A binder for the bacterial type II toxin-antitoxin system RelE/ParE family toxin had to reconcile different chemistries at a single site, where a strand and neighbouring helices presented hydrophobic side chains among acidic and basic ones. Variants of a 94-residue minibinder were each compared with the reference, the best design up to that point. All structures and binding outcomes were predicted rather than measured.

Target sequence: MEYDVVFPSERVERLFQKTLEKIPNDYRAAIVAAVRSLTTNPRPQGKRTKKLIGELIVSRFTAEYRLRVGPYRVLYDVDDQRKKVVLLKLAKRNEQTYG

Starting binder and initial reference: SRREVRRLARQARRLKRVARRLVKREPDAKFVLFLFRDAEGEIARAQARLTRATLRNARNALKLAKESFAGWLRRARRRGVDVEGAERILAENQ

D28Y+K30H replaced loop residues that formed salt bridges with target K84 and E13, respectively. The predicted grip tightened greatly. Both new rings lay against target V6, Y28 also met K84, and binder A29 gained a backbone hydrogen bond with target F7. Better packing and removal of the D28 charge near target D4 probably helped, although the edits were not separated. Both were carried forward.

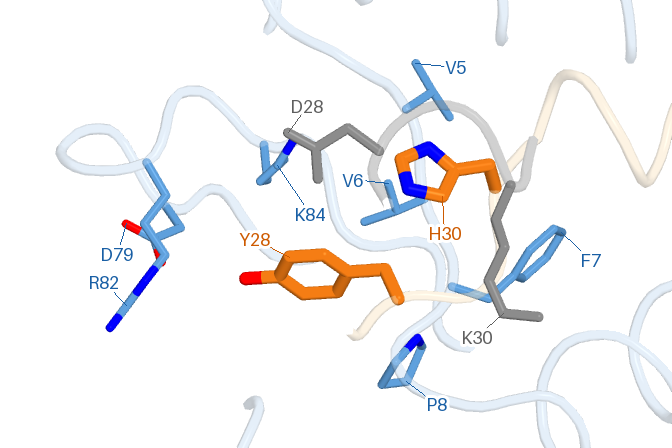
D28Y+K30H near target V6, F7 and K84, with old side chains gray, new ones orange and target residues blue. Throughout, dashed lines are the polar contacts of just the one model drawn; only those that persist from model to model count as bonds in the text.

E26F+R79K altered the binder's salt-bridge partners for target K84 and D4, respectively. This variant was expected to bind less avidly than the reference. F26 found no stable contact, K79 paired with target E2, and the binder shifted, losing its A29 backbone bond. Either displaced ion pair may have been responsible.

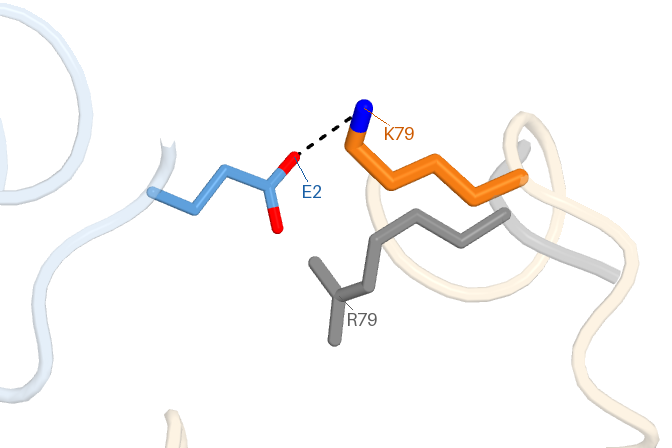
R79K near target E2, with the old binder superimposed.

R79Y alone changed the arginine paired with target D4. The binder showed a loss of predicted affinity. Tyrosine only grazed target K83, suggesting that a neutral ring could not replace the ion pair.

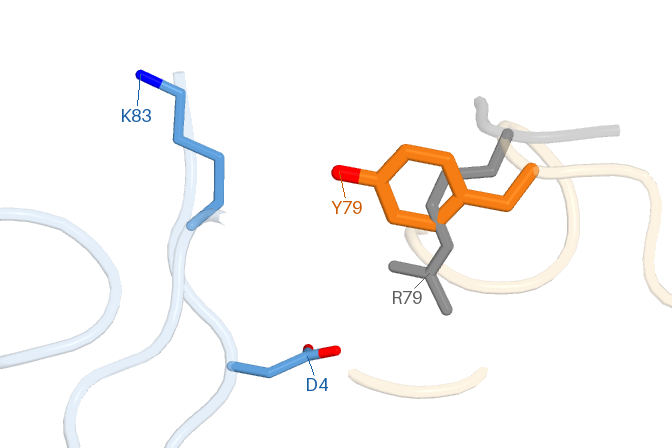
R79Y near target D4 and K83.

F31I+F34R replaced two phenylalanines in the second helix. F31 contacted target V5, F7, V35 and L87, while F34 lay against target F7, E13, F16, Q17 and L20. Computationally, the variant bound far less favorably than the reference. No reliable binding mode emerged, plausibly because a smaller side chain and a charged one could not cover this largely nonpolar surface.

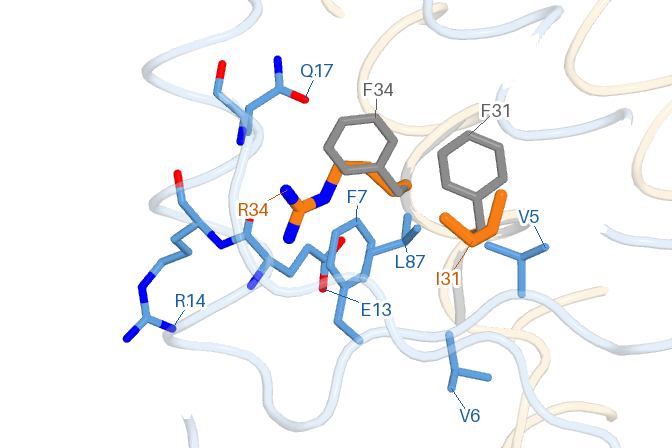
F31I+F34R placed on the earlier pose, near target V5, F7, Q17 and L87.

F31R changed only the first of these residues, which also shared a backbone hydrogen bond with target V5. Predicted binding decreased sharply. Again the binder could not be placed with confidence, consistent with the cost of burying a charge among hydrophobic groups.

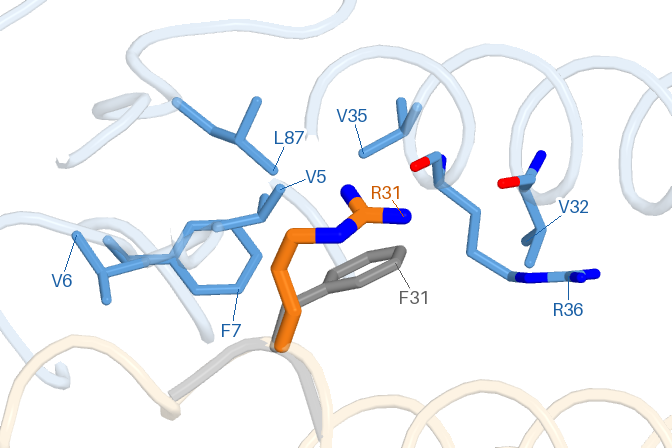
F31R placed on the earlier pose, near target V5, F7, V35 and L87.

D38E+R45H altered second-helix residues, the first brushing target Q17 and L20 and the second lying near target R28. The modelled grip tightened. E38 remained marginal and H45 made no lasting contact, so relief of repulsion between the arginines was a plausible but unisolated cause. Both edits entered the reference.

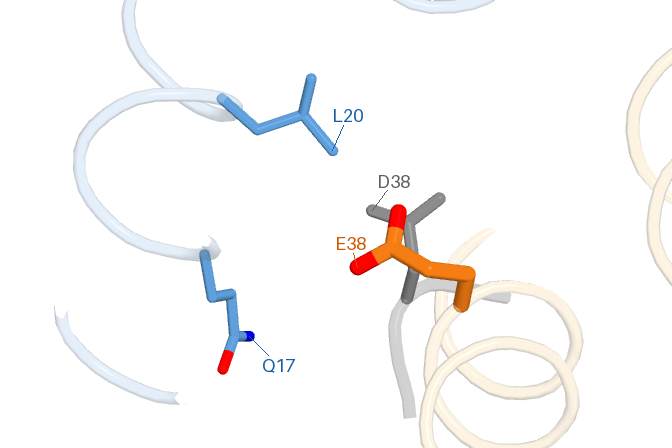
D38E near target Q17 and L20.

E38Y replaced the glutamate that still only skimmed target Q17 and L20. The variant was predicted to bind more avidly. Y38 rested on target L20 and V32, while binder L64 reached target V32 and binder N57 hydrogen-bonded to target N25. The ring probably covered a hydrophobic patch that neither acid could use, and it was retained.

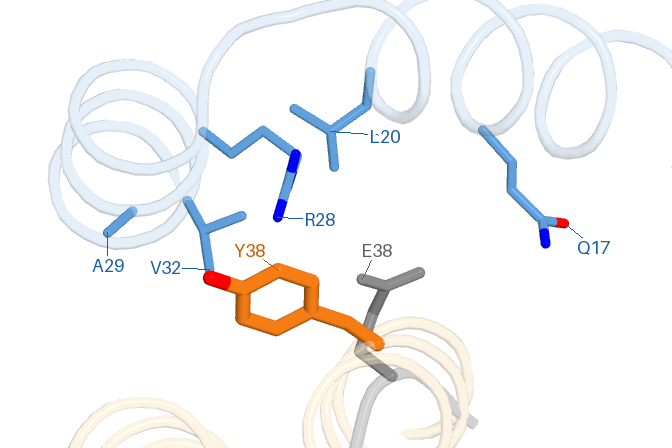
E38Y near target L20, R28 and V32.

R37K+R75K exchanged binder arginines for lysines. R37 paired with target E13, while R75, in the third helix, paired with target E2 and D4 and leaned on Y3. The variant lost computed affinity. K37 kept its salt bridge, whereas K75 bridged only to target D4 and hydrogen-bonded to the Y3 backbone. Lysine may have been less able than the broad guanidinium group to span both acids.

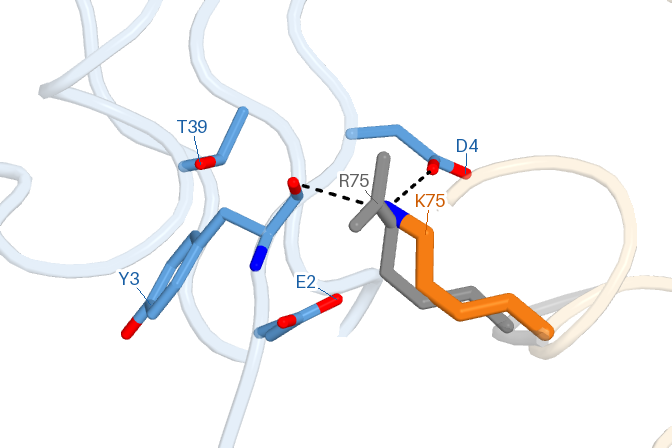
R75K near target E2, Y3 and D4.

H30Q+R75K combined that same edit at 75 with replacement of the histidine resting on target V6. In the model, binding was far less favorable than for the reference. Q30 hydrogen-bonded to the target F7 backbone, K75 paired only with target E2, and binder Y28 left target V6, P8 and F61. Rearrangement of the loop may have compounded a lost salt bridge.

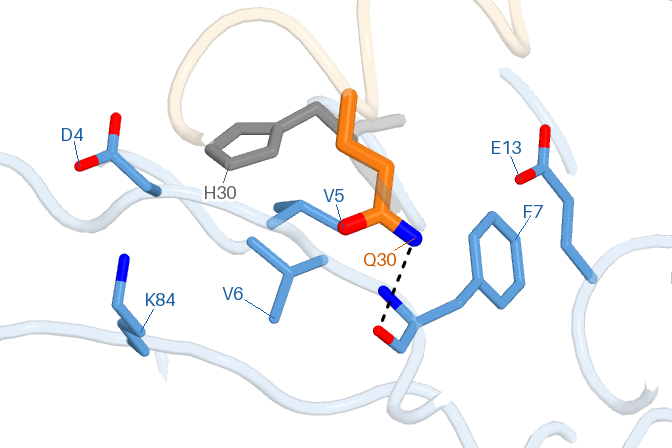
H30Q near target V6, F7 and E13.

S68E+R78N changed a third-helix serine that scarcely reached target R36 and an arginine paired with target E2. Predicted binding was essentially unchanged, and the reference stood. In a shifted pose, E68 contacted target V32 and paired with R36, while N78 had no regular partner. One salt bridge perhaps compensated for the other.

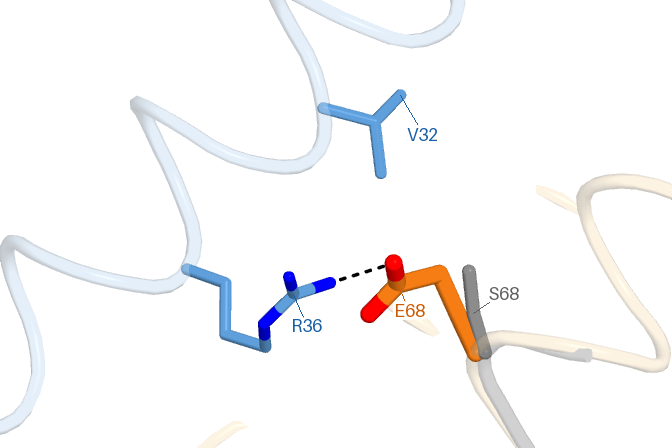
S68E near target V32 and R36, with the old binder superimposed.

R78K altered that partner of target E2 on its own. The predicted grip neither tightened nor loosened, and the edit was not kept. K78 made no persistent contact, suggesting that this bridge was dispensable while binder R74 and R75 served the same acid.

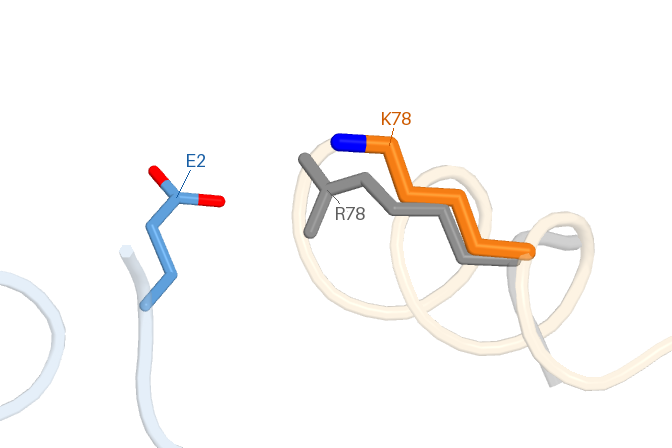
R78K near target E2.

F31W+Y38I enlarged the ring seated among target V5, F7, V35, R36 and L87 and replaced the tyrosine on target L20 and V32. Modelled affinity fell. W31 kept the backbone bond and reached target F16 and V32, but I38 touched target Q17 instead of the hydrophobic patch. Either the uncovered L20 or the bulk of tryptophan could have explained the loss.

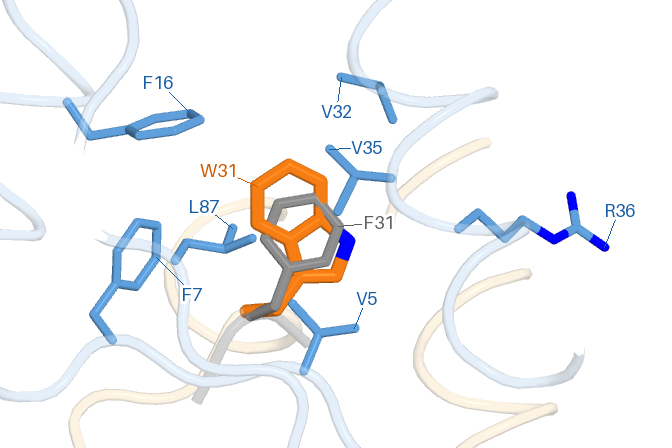
F31W among target V5, F7, F16, V32 and L87.

F31M+E67K changed the same phenylalanine and the third-helix glutamate paired with target R36. Computationally, the variant compared unfavorably with the reference. The binder shifted, M31 lacked the contacts with target F7 and L87, and K67 found no partner. A flexible chain in place of the ring and a reversed charge may both have contributed.

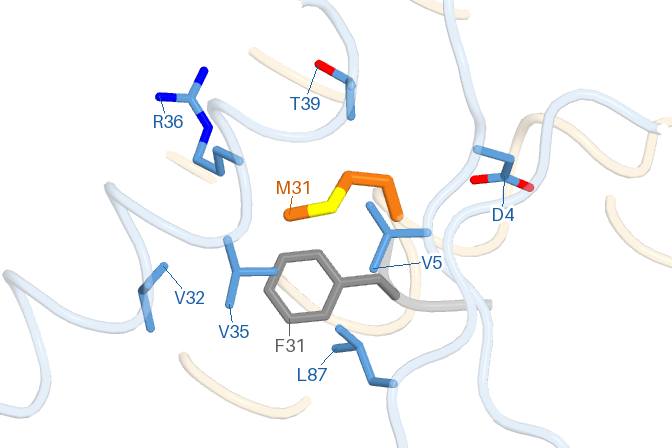
F31M near target V5, V35, R36 and T39.

Y28Q replaced the loop tyrosine lying across target V6, P8, F61 and K84. Predicted binding decreased. Glutamine retained only the K84 contact, and binder A29 lost its backbone bond to target F7, suggesting that the ring both supplied packing and positioned the loop.

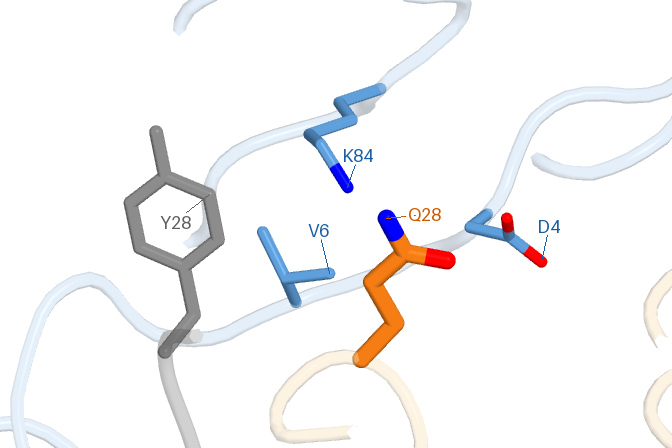
Y28Q near target D4, V6 and K84, with the old binder superimposed.

F31Y added a hydroxyl to the ring surrounded by target V5, F7, V35, R36 and L87. The computed grip loosened greatly. Most packing survived, but the contact with target R36 and the backbone bond to V5 did not. The pocket probably accommodated a polar tip poorly, although the contacts only partly explained so large an effect.

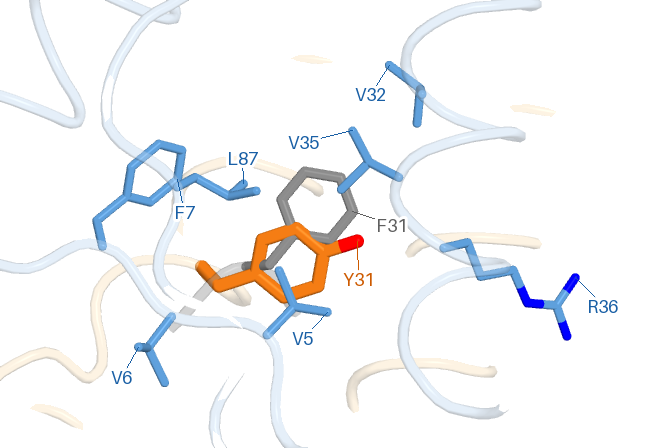
F31Y among target V5, F7, V35 and L87.

R75H replaced the arginine engaging target E2, Y3 and D4. The variant was expected to bind less avidly than the reference. H75 offered only a hydrogen bond to target E2, and the pose shifted, drawing binder Y28 off target V6, P8 and F61. A shorter, mostly neutral side chain apparently could not hold both acids.

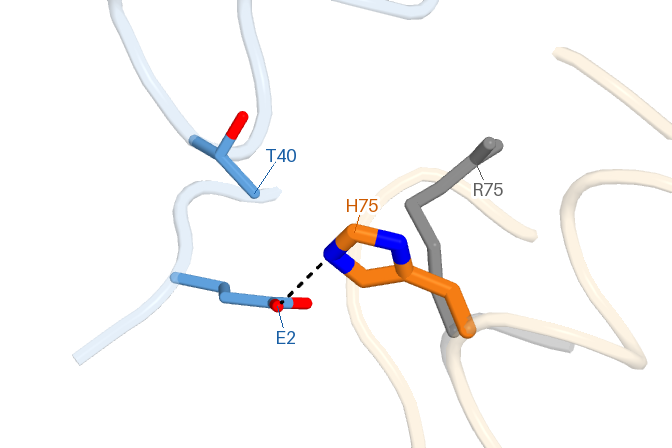
R75H near target E2 and T40, with the old binder superimposed.

R37K+Y38E changed the partner of target E13 and the ring covering target L20 and V32. The binder showed a large loss of predicted affinity. K37 preserved its salt bridge, but E38 traded the hydrophobic contacts for a hydrogen bond to target Q17. This agreed with the earlier preference for tyrosine over glutamate, although a contribution from R37K could not be excluded.

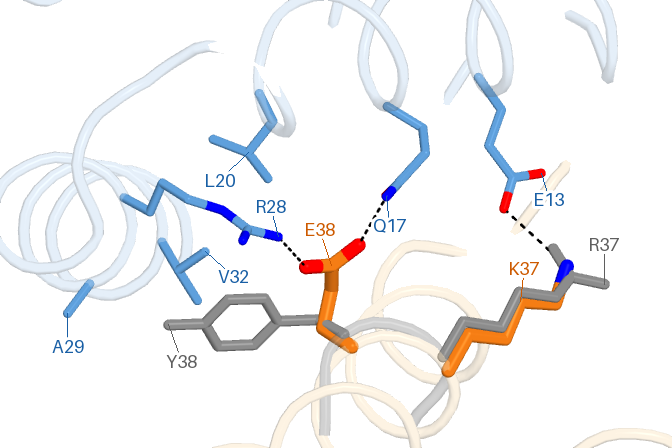
R37K+Y38E near target E13, Q17, L20 and V32.

The best design overall therefore carried D28Y+K30H+D38Y+R45H. Its interface was modelled with confidence, and it was predicted to bind far better than the starting design.

Final sequence: SRREVRRLARQARRLKRVARRLVKREPYAHFVLFLFRYAEGEIAHAQARLTRATLRNARNALKLAKESFAGWLRRARRRGVDVEGAERILAENQ

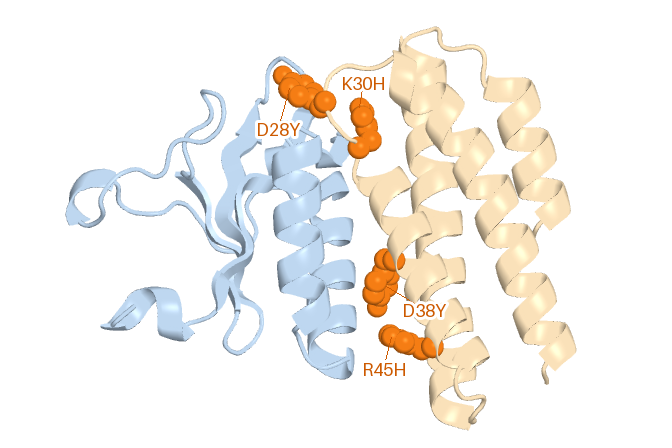
The final complex, with the target pale blue, the binder pale orange and side chains differing from the start as orange spheres.

The predictions favored a binder with an aromatic core flanked by complementary charges. At binder position 31 they preferred phenylalanine, seated among target V5, F7, V35 and L87, with binder F34 covering the adjacent surface, although F34 was never varied alone. Tyrosine was preferred at 28, against target V6, P8 and F61, and at 38, against target L20 and V32. Histidines at 30 and 45 were supported only by paired edits. Arginines at 75 and 79 suited the acidic patch of target E2 and D4, whereas position 78 tolerated change. The predictions argued most strongly against a charge or hydroxyl at 31, and also against trading either tyrosine for a flexible polar side chain or assuming that lysine could always stand in for arginine.